# Editing a minibinder against a phage head-tail joining protein

The target is a phage head-tail joining protein, or possibly one domain of it.

Target sequence: MAGGRLSDRIRVQRMVREGSTITGWADLELTPGVPLVLWADMNETPGGDTTVGGRQEAARQATIRLRATMPAYQVEASDRIVARGAVWKIRGAPAQSEARADVLVIACEEWVQPPDFGD

Its site combines a largely hydrophobic stretch from Leu30 to Trp39, a patch formed by Thr69, Met70 and Pro71, and three arginines, Arg5, Arg9 and Arg67. The binder has 83 residues and meets this surface with several strands and a helix.

Starting binder: GEVKITNEEDDHGEDEDGDKYPKYIVKKGNLKAELTFDDDEDGEYYKLIIDKKNASEEDVEIVLKRIKEIAKPLNQKLKIIIN

Predicted complex (target, then binder):
């Protein structure tokens, strides 16, 4: 994890659909016309071994900690995080920290080749 | 024009523990304001700081209405400071 406390600016993206078709990803907004911006404590760990294997070998893992406030509660397990120049897939539902009820914890994994549109 | 609410990468505040929080820039005509999230002994709130120098009273009322509409569905306290 990098230095200070909540010092990473993150954005959240949600799938955009036309009917049953995913047409892309869009930045989540707090309310229409107001961007959703969150500051987080992000702790990365290196991905798996570089030896041959599945796609997981290069993906980094990270834990994101946020203020457990209404803006952060809008994040859903199907969303993705944009942070530190990378896209991160959320693993499981965001959860309040057992140690601190005012902290929301998101486990995530780097999406090495994030889908664009119509992939 | 309409009320514009934006956040740029370098627009943030920092609390006494070193934790950053978003700072939204609010504009209407000559009115300029900042919307932030803060806390005190009574809990968490959104804080709107309006610099009304050269701003019309009409624009101040428009901005206040817009921010109150944002805060209401979020169930958040709103504190207003006019400089």

All structures and outcomes here are computed rather than measured, with each effect obtained by comparing predicted interfaces. Every candidate is made by editing the running best and is judged against it.

## His12→Tyr

His12, in the binder's second strand, rests against the target's Trp39. With tyrosine here, the predicted effect is strongly positive, and this candidate becomes the running best. Tyr12 touches the same tryptophan, so the gain probably comes from a larger aromatic ring covering the indole more fully.

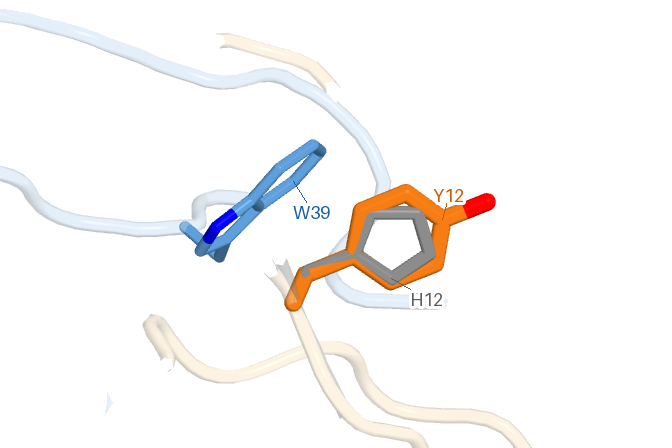
His12→Tyr beside the target's Trp39, with the old side chain in gray, the new one in orange and target residues in blue. In every panel, a dashed line is a polar contact in that particular model; the text goes by what most predictions agree on, which may be fewer bonds.

## Asp17→Pro

Asp17 lies in a binder loop and hydrogen-bonds through its backbone to the target's Arg5. The proline candidate ranks far worse and is set aside. No reliable bound arrangement emerges for it, so its contacts cannot be read. Proline restricts backbone angles and lacks an amide hydrogen, which may be incompatible with this loop's shape.

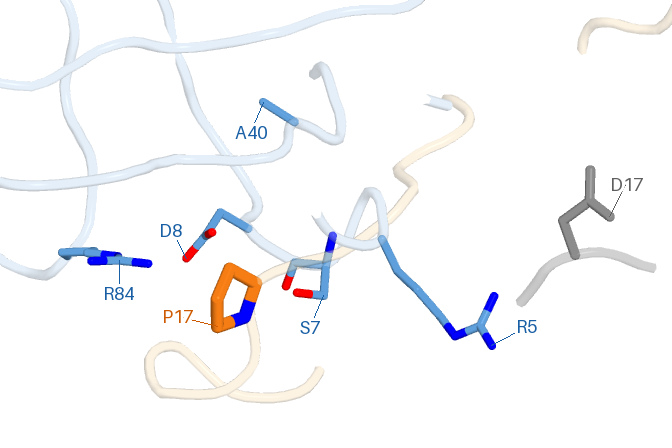
Asp17→Pro, superimposed on the earlier design's pose, near the target's Arg5, Ser7 and Asp8.

## Ile70→Val

On the binder's helix, Ile70 lies against the target's Thr31 and Val34. Shortening it to valine leaves the ranking about level, and isoleucine stays. Val70 reaches only Val34, which suggests that the Thr31 contact adds little.

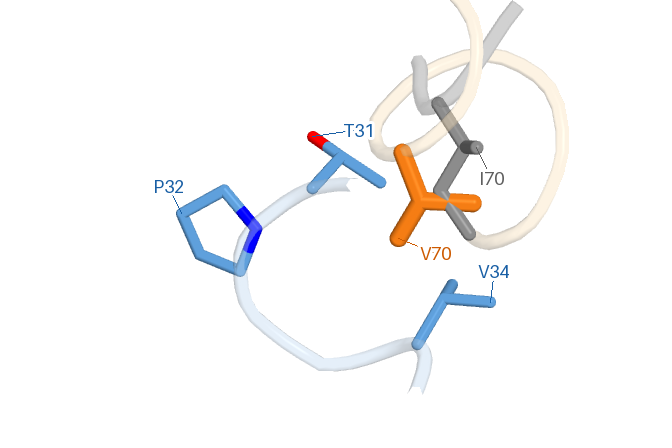
Ile70→Val with the target's Thr31, Pro32 and Val34.

## Leu74→Met

One helical turn further on, Leu74 touches the target's Leu30 and Met70. The predicted effect of methionine is neutral, so the running best is unchanged. Met74 keeps only the Met70 contact, while the binder's Gln76 loses its own contact with that residue. Either hydrophobic side chain seems adequate here.

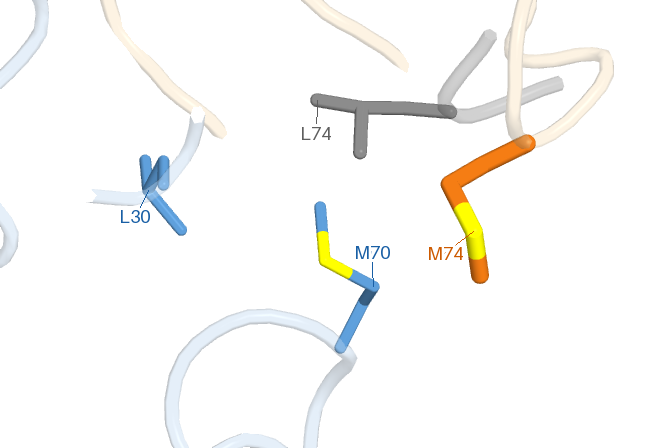
Leu74→Met with the target's Leu30 and Met70.

## Glu44→Leu

Glu44, in the binder's sixth strand, leans on the target's Thr69 and hydrogen-bonds to the backbone of its Met70. Leucine is predicted to impair binding and is not kept. It still touches Thr69, but the hydrogen bond disappears, as does the contact from the binder's Gln76 to Met70. A hydrocarbon side chain probably leaves that backbone group without a polar partner.

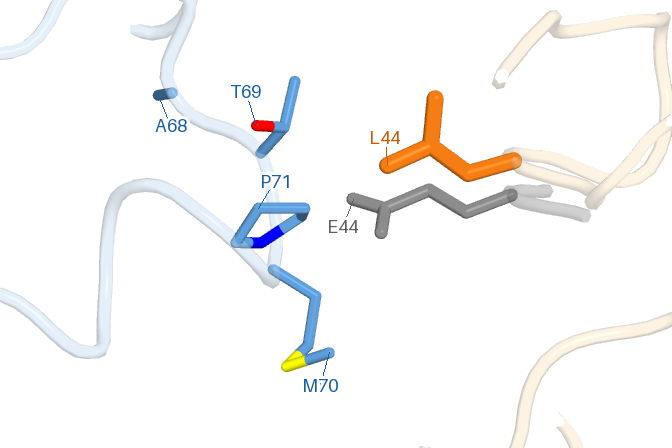
Glu44→Leu beside the target's Ala68, Thr69, Met70 and Pro71.

## Lys23→Val

Lys23 sits in a short link between binder strands and has no lasting contact with the target. The valine candidate ranks better and takes over as the running best.

Val23 makes no lasting contact either, but the interface shifts. The binder's Tyr24, Tyr46 and Ile70 now meet the target's Leu30, while its Glu9, Tyr24 and Arg66 release the target's Arg9, Pro35 and Pro32, respectively. The benefit appears indirect, perhaps because β-branched valine favors an extended backbone and repositions its neighbors.

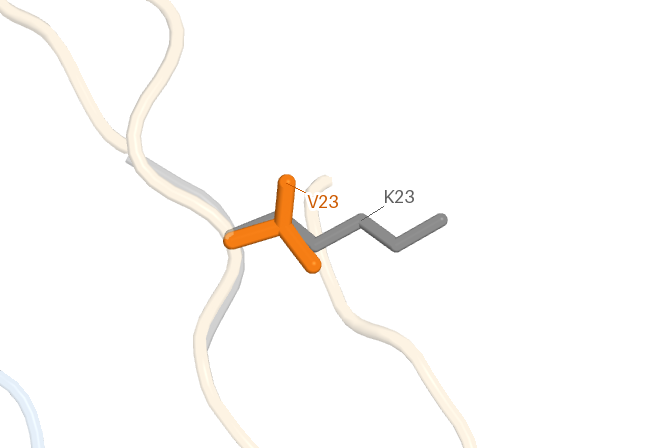
Lys23→Val, with no target residue near enough to be drawn.

## Glu44→Arg

This edit reverses the charge of Glu44, which contacts the target's Thr69 and the Met70 backbone. The predicted effect is strongly negative, and glutamate remains. Arg44 only grazes the target's Ala68, Thr69, Met70 and Tyr73, and the binder's Pro22, Phe37 and Tyr46 each lose a hydrophobic contact. Arginine's side chain donates hydrogen bonds, so it probably cannot replace a carboxylate that accepts one from a backbone amide.

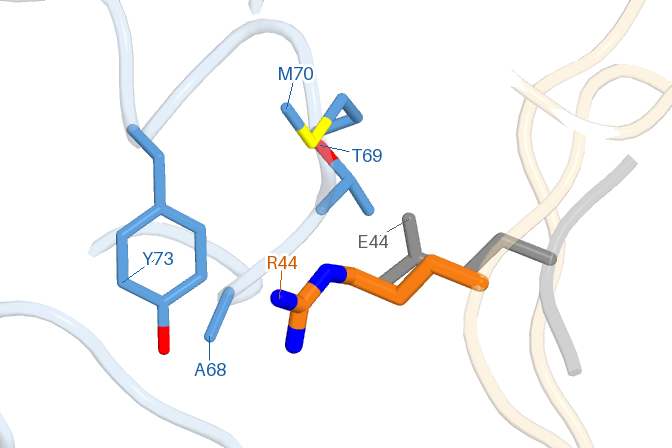
Glu44→Arg among the target's Ala68, Thr69, Met70 and Tyr73.

## Asn7→Ile/Glu9→Lys

In the binder's first strand, Asn7 hydrogen-bonds to the target's Arg9 through both side chain and backbone, and touches its Val37. The binder's Glu9, in the following loop, only brushes the target's Arg9 and Trp39. Together the edits rank worse, and neither is carried forward.

Ile7 lies against the target's Pro35 and Val37 but forms no hydrogen bonds to Arg9, while Lys9 remains peripheral. The lost bonds could be responsible, as could a positive charge near an arginine; this pair cannot separate the two.

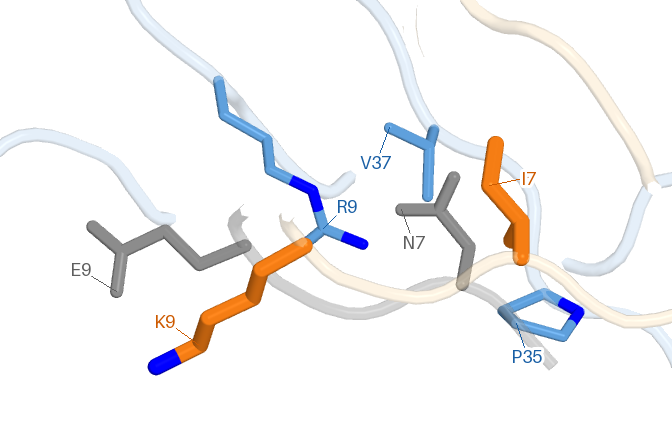
Asn7→Ile/Glu9→Lys with the target's Arg9, Pro35 and Val37.

## Phe37→Met/Glu44→Met

Phe37, in the binder's fifth strand, covers the target's Thr69, Met70 and Pro71, and Glu44 meets the same patch with its hydrogen bond to Met70. The two methionines are predicted to impair binding, so the running best stands. Met37 retains only Pro71, and Met44 has no persistent target contact. Flexible chains seem a poor substitute for a ring and a carboxylate, although each edit's share is unknown.

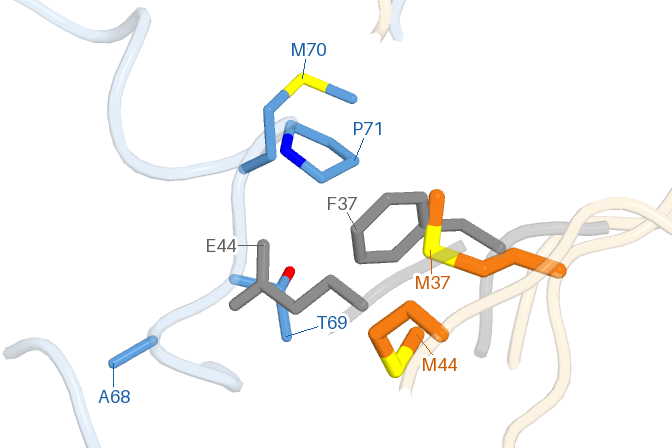
Phe37→Met/Glu44→Met against the target's Ala68, Thr69, Met70 and Pro71.

## Asp39→Ala

Also in the binder's fifth strand, Asp39 forms a salt bridge with the target's Arg67. Cutting it back to alanine has a negative predicted effect, and aspartate is retained. Ala39 has no stable partner on the target, and the binder's Asp17 loses its bond to the target's Arg5. Removing a negative charge beside this basic surface is a plausible cause.

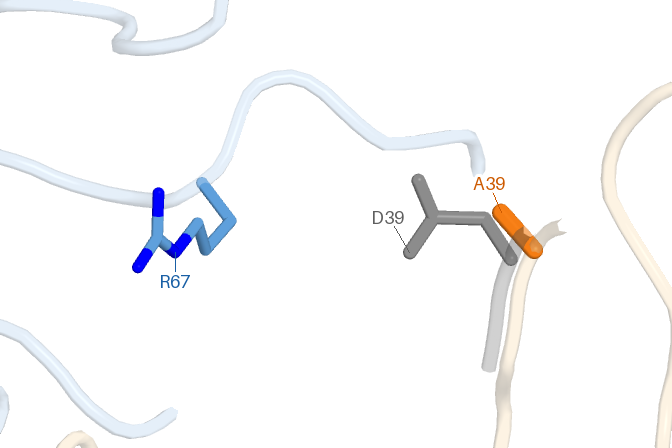
Asp39→Ala with the target's Arg67.

## Pro22→Thr

Pro22, in the binder's third strand, sits against the target's Val37 and Trp39. The threonine candidate ranks about the same and is not adopted. Thr22 still touches Val37 and adds a hydrogen bond to its backbone, but leaves Trp39. The polar gain and the packing loss may roughly cancel.

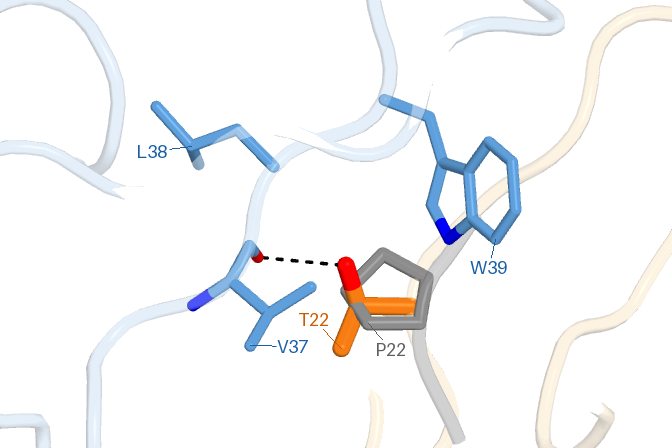
Pro22→Thr alongside the target's Val37, Leu38 and Trp39.

## Glu44→Ile

Here a β-branched side chain replaces Glu44, the partner of the target's Thr69 and Met70 backbone. This candidate ranks far worse and is dropped. Ile44 touches both residues without forming the hydrogen bond, and the binder's Phe37 and Tyr46 lose the target's Met70 and Leu30, respectively. As with leucine, hydrophobic contact apparently cannot make up for the missing acceptor.

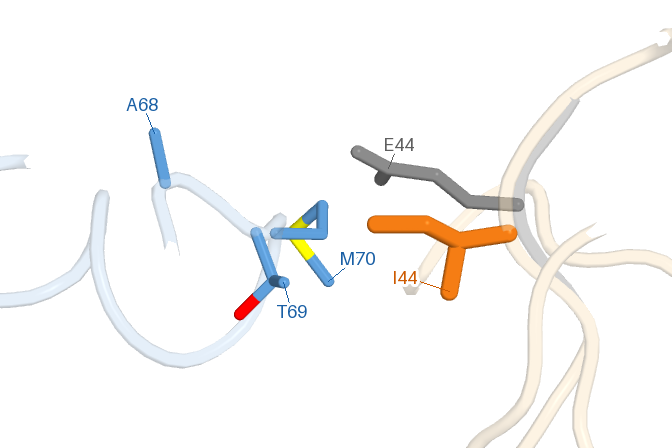
Glu44→Ile next to the target's Ala68, Thr69 and Met70.

## Pro22→Thr/Pro73→Ala

The edit at Pro22, which touches the target's Val37 and Trp39, is now paired with one at Pro73, a binder helix residue with no regular target contact. The combination is predicted to improve binding, and both edits enter the running best.

Thr22 again bonds to the Val37 backbone, while Ala73 just skims the target's Thr31. Since threonine alone made little difference, alanine probably contributes, either by itself or in concert with Thr22. Replacing proline restores a backbone amide hydrogen and may let the helix settle more regularly.

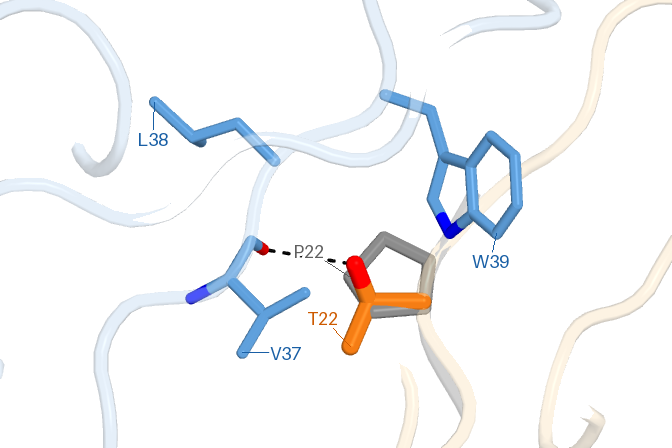
The Pro22→Thr edit of this pair, with the target's Val37, Leu38 and Trp39.

## Asp19→Asn

Asp19, in the binder's third strand, touches the target's Leu6, hydrogen-bonds to its backbone and forms a salt bridge with the target's Arg67. Asparagine has no appreciable predicted effect, so aspartate stays. Asn19 preserves both Leu6 interactions without the salt bridge, suggesting that charge is dispensable at this position.

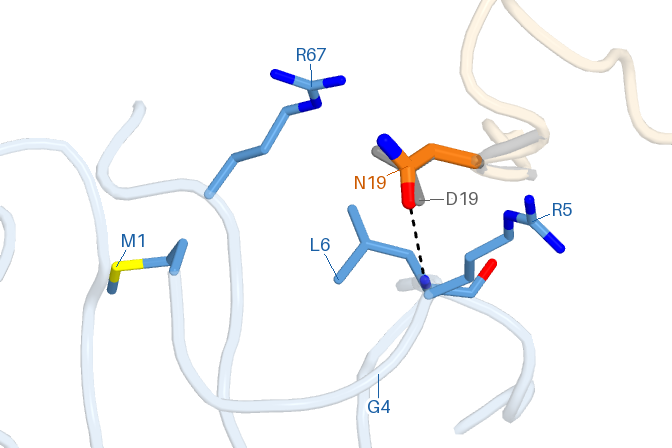
Asp19→Asn near the target's Arg5, Leu6 and Arg67.

## Asp17→Glu

This edit lengthens Asp17, the loop residue whose backbone bonds to the target's Arg5. The ranking hardly moves, and the running best is retained. Glu17 loses the bond and makes only glancing contact with Arg5. That bond therefore seems expendable, and proline's earlier penalty more likely reflects the constraint it places on the loop.

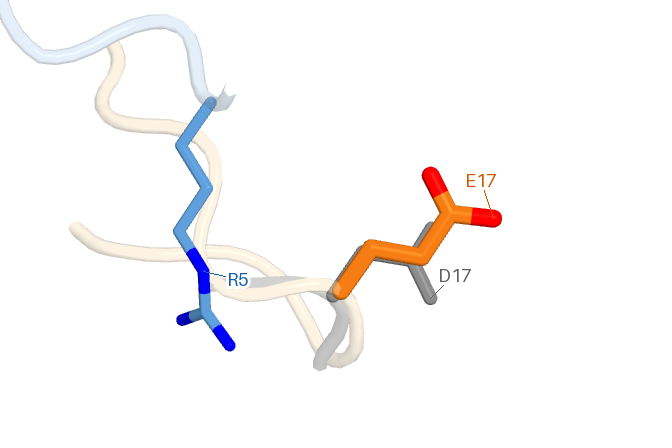
Asp17→Glu with the target's Arg5.

## Glu9→Met

In the running best, the binder's loop residue Glu9 rests on the target's Arg9. With methionine, predicted binding is essentially unchanged, and the edit is not kept. Met9 makes the same contact, so an acid seems unnecessary here. This hints that Asn7→Ile mattered in the earlier pair, though a penalty from lysine remains possible.

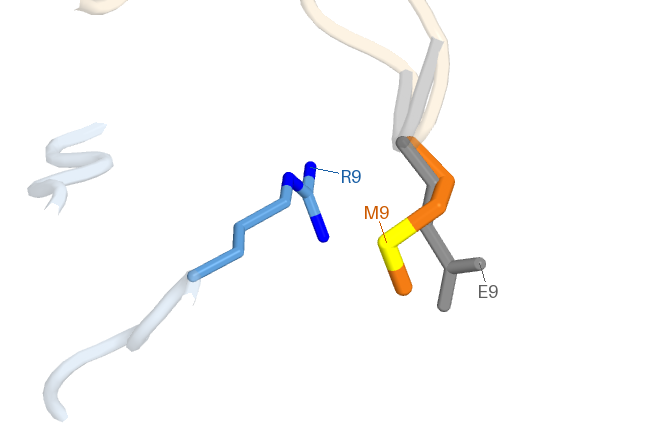
Glu9→Met with the target's Arg9.

## The resulting design

The best design overall carries His12→Tyr/Pro22→Thr/Lys23→Val/Pro73→Ala. It ranks far better than the starting binder, and its interface is predicted with confidence.

Final binder: GEVKITNEEDDYGEDEDGDKYTVYIVKKGNLKAELTFDDDEDGEYYKLIIDKKNASEEDVEIVLKRIKEIAKALNQKLKIIIN

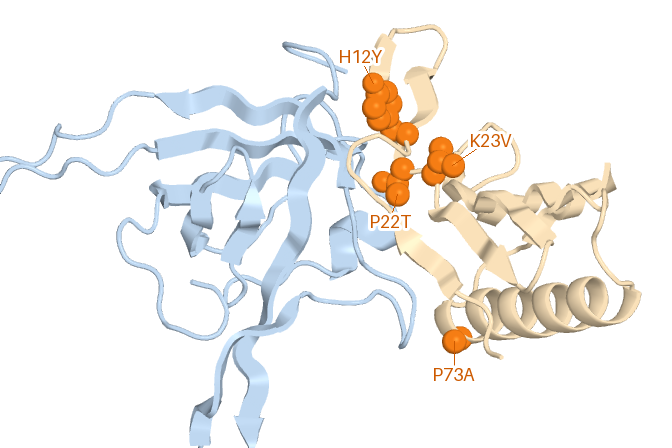
The whole final complex, with the target in pale blue, the binder in pale orange and side chains that differ from the start as orange spheres.

## What the target wants from a binder

The predictions most clearly favor tyrosine at binder position 12, against the target's Trp39, and glutamate at 44, bonded to the target's Met70 backbone. They also favor keeping aspartate at 39, near the target's Arg67 and Thr69. Edits made only in pairs give weaker support to an aromatic ring at 37, over the target's Thr69 to Pro71, and to asparagine at 7, bonded to its Arg9.

Residues with little direct contact matter too: valine is favored at binder position 23, and alanine at 73 when combined with Thr22. Positions 70 and 74 tolerate the similar hydrophobic residues tried, and positions 9 and 19 can give up their charge.

The predictions argue against proline at binder position 17, arginine or aliphatic side chains at 44, and alanine at 39. Hydrophobic contact appears useful on this target so long as it does not displace a well-placed polar partner.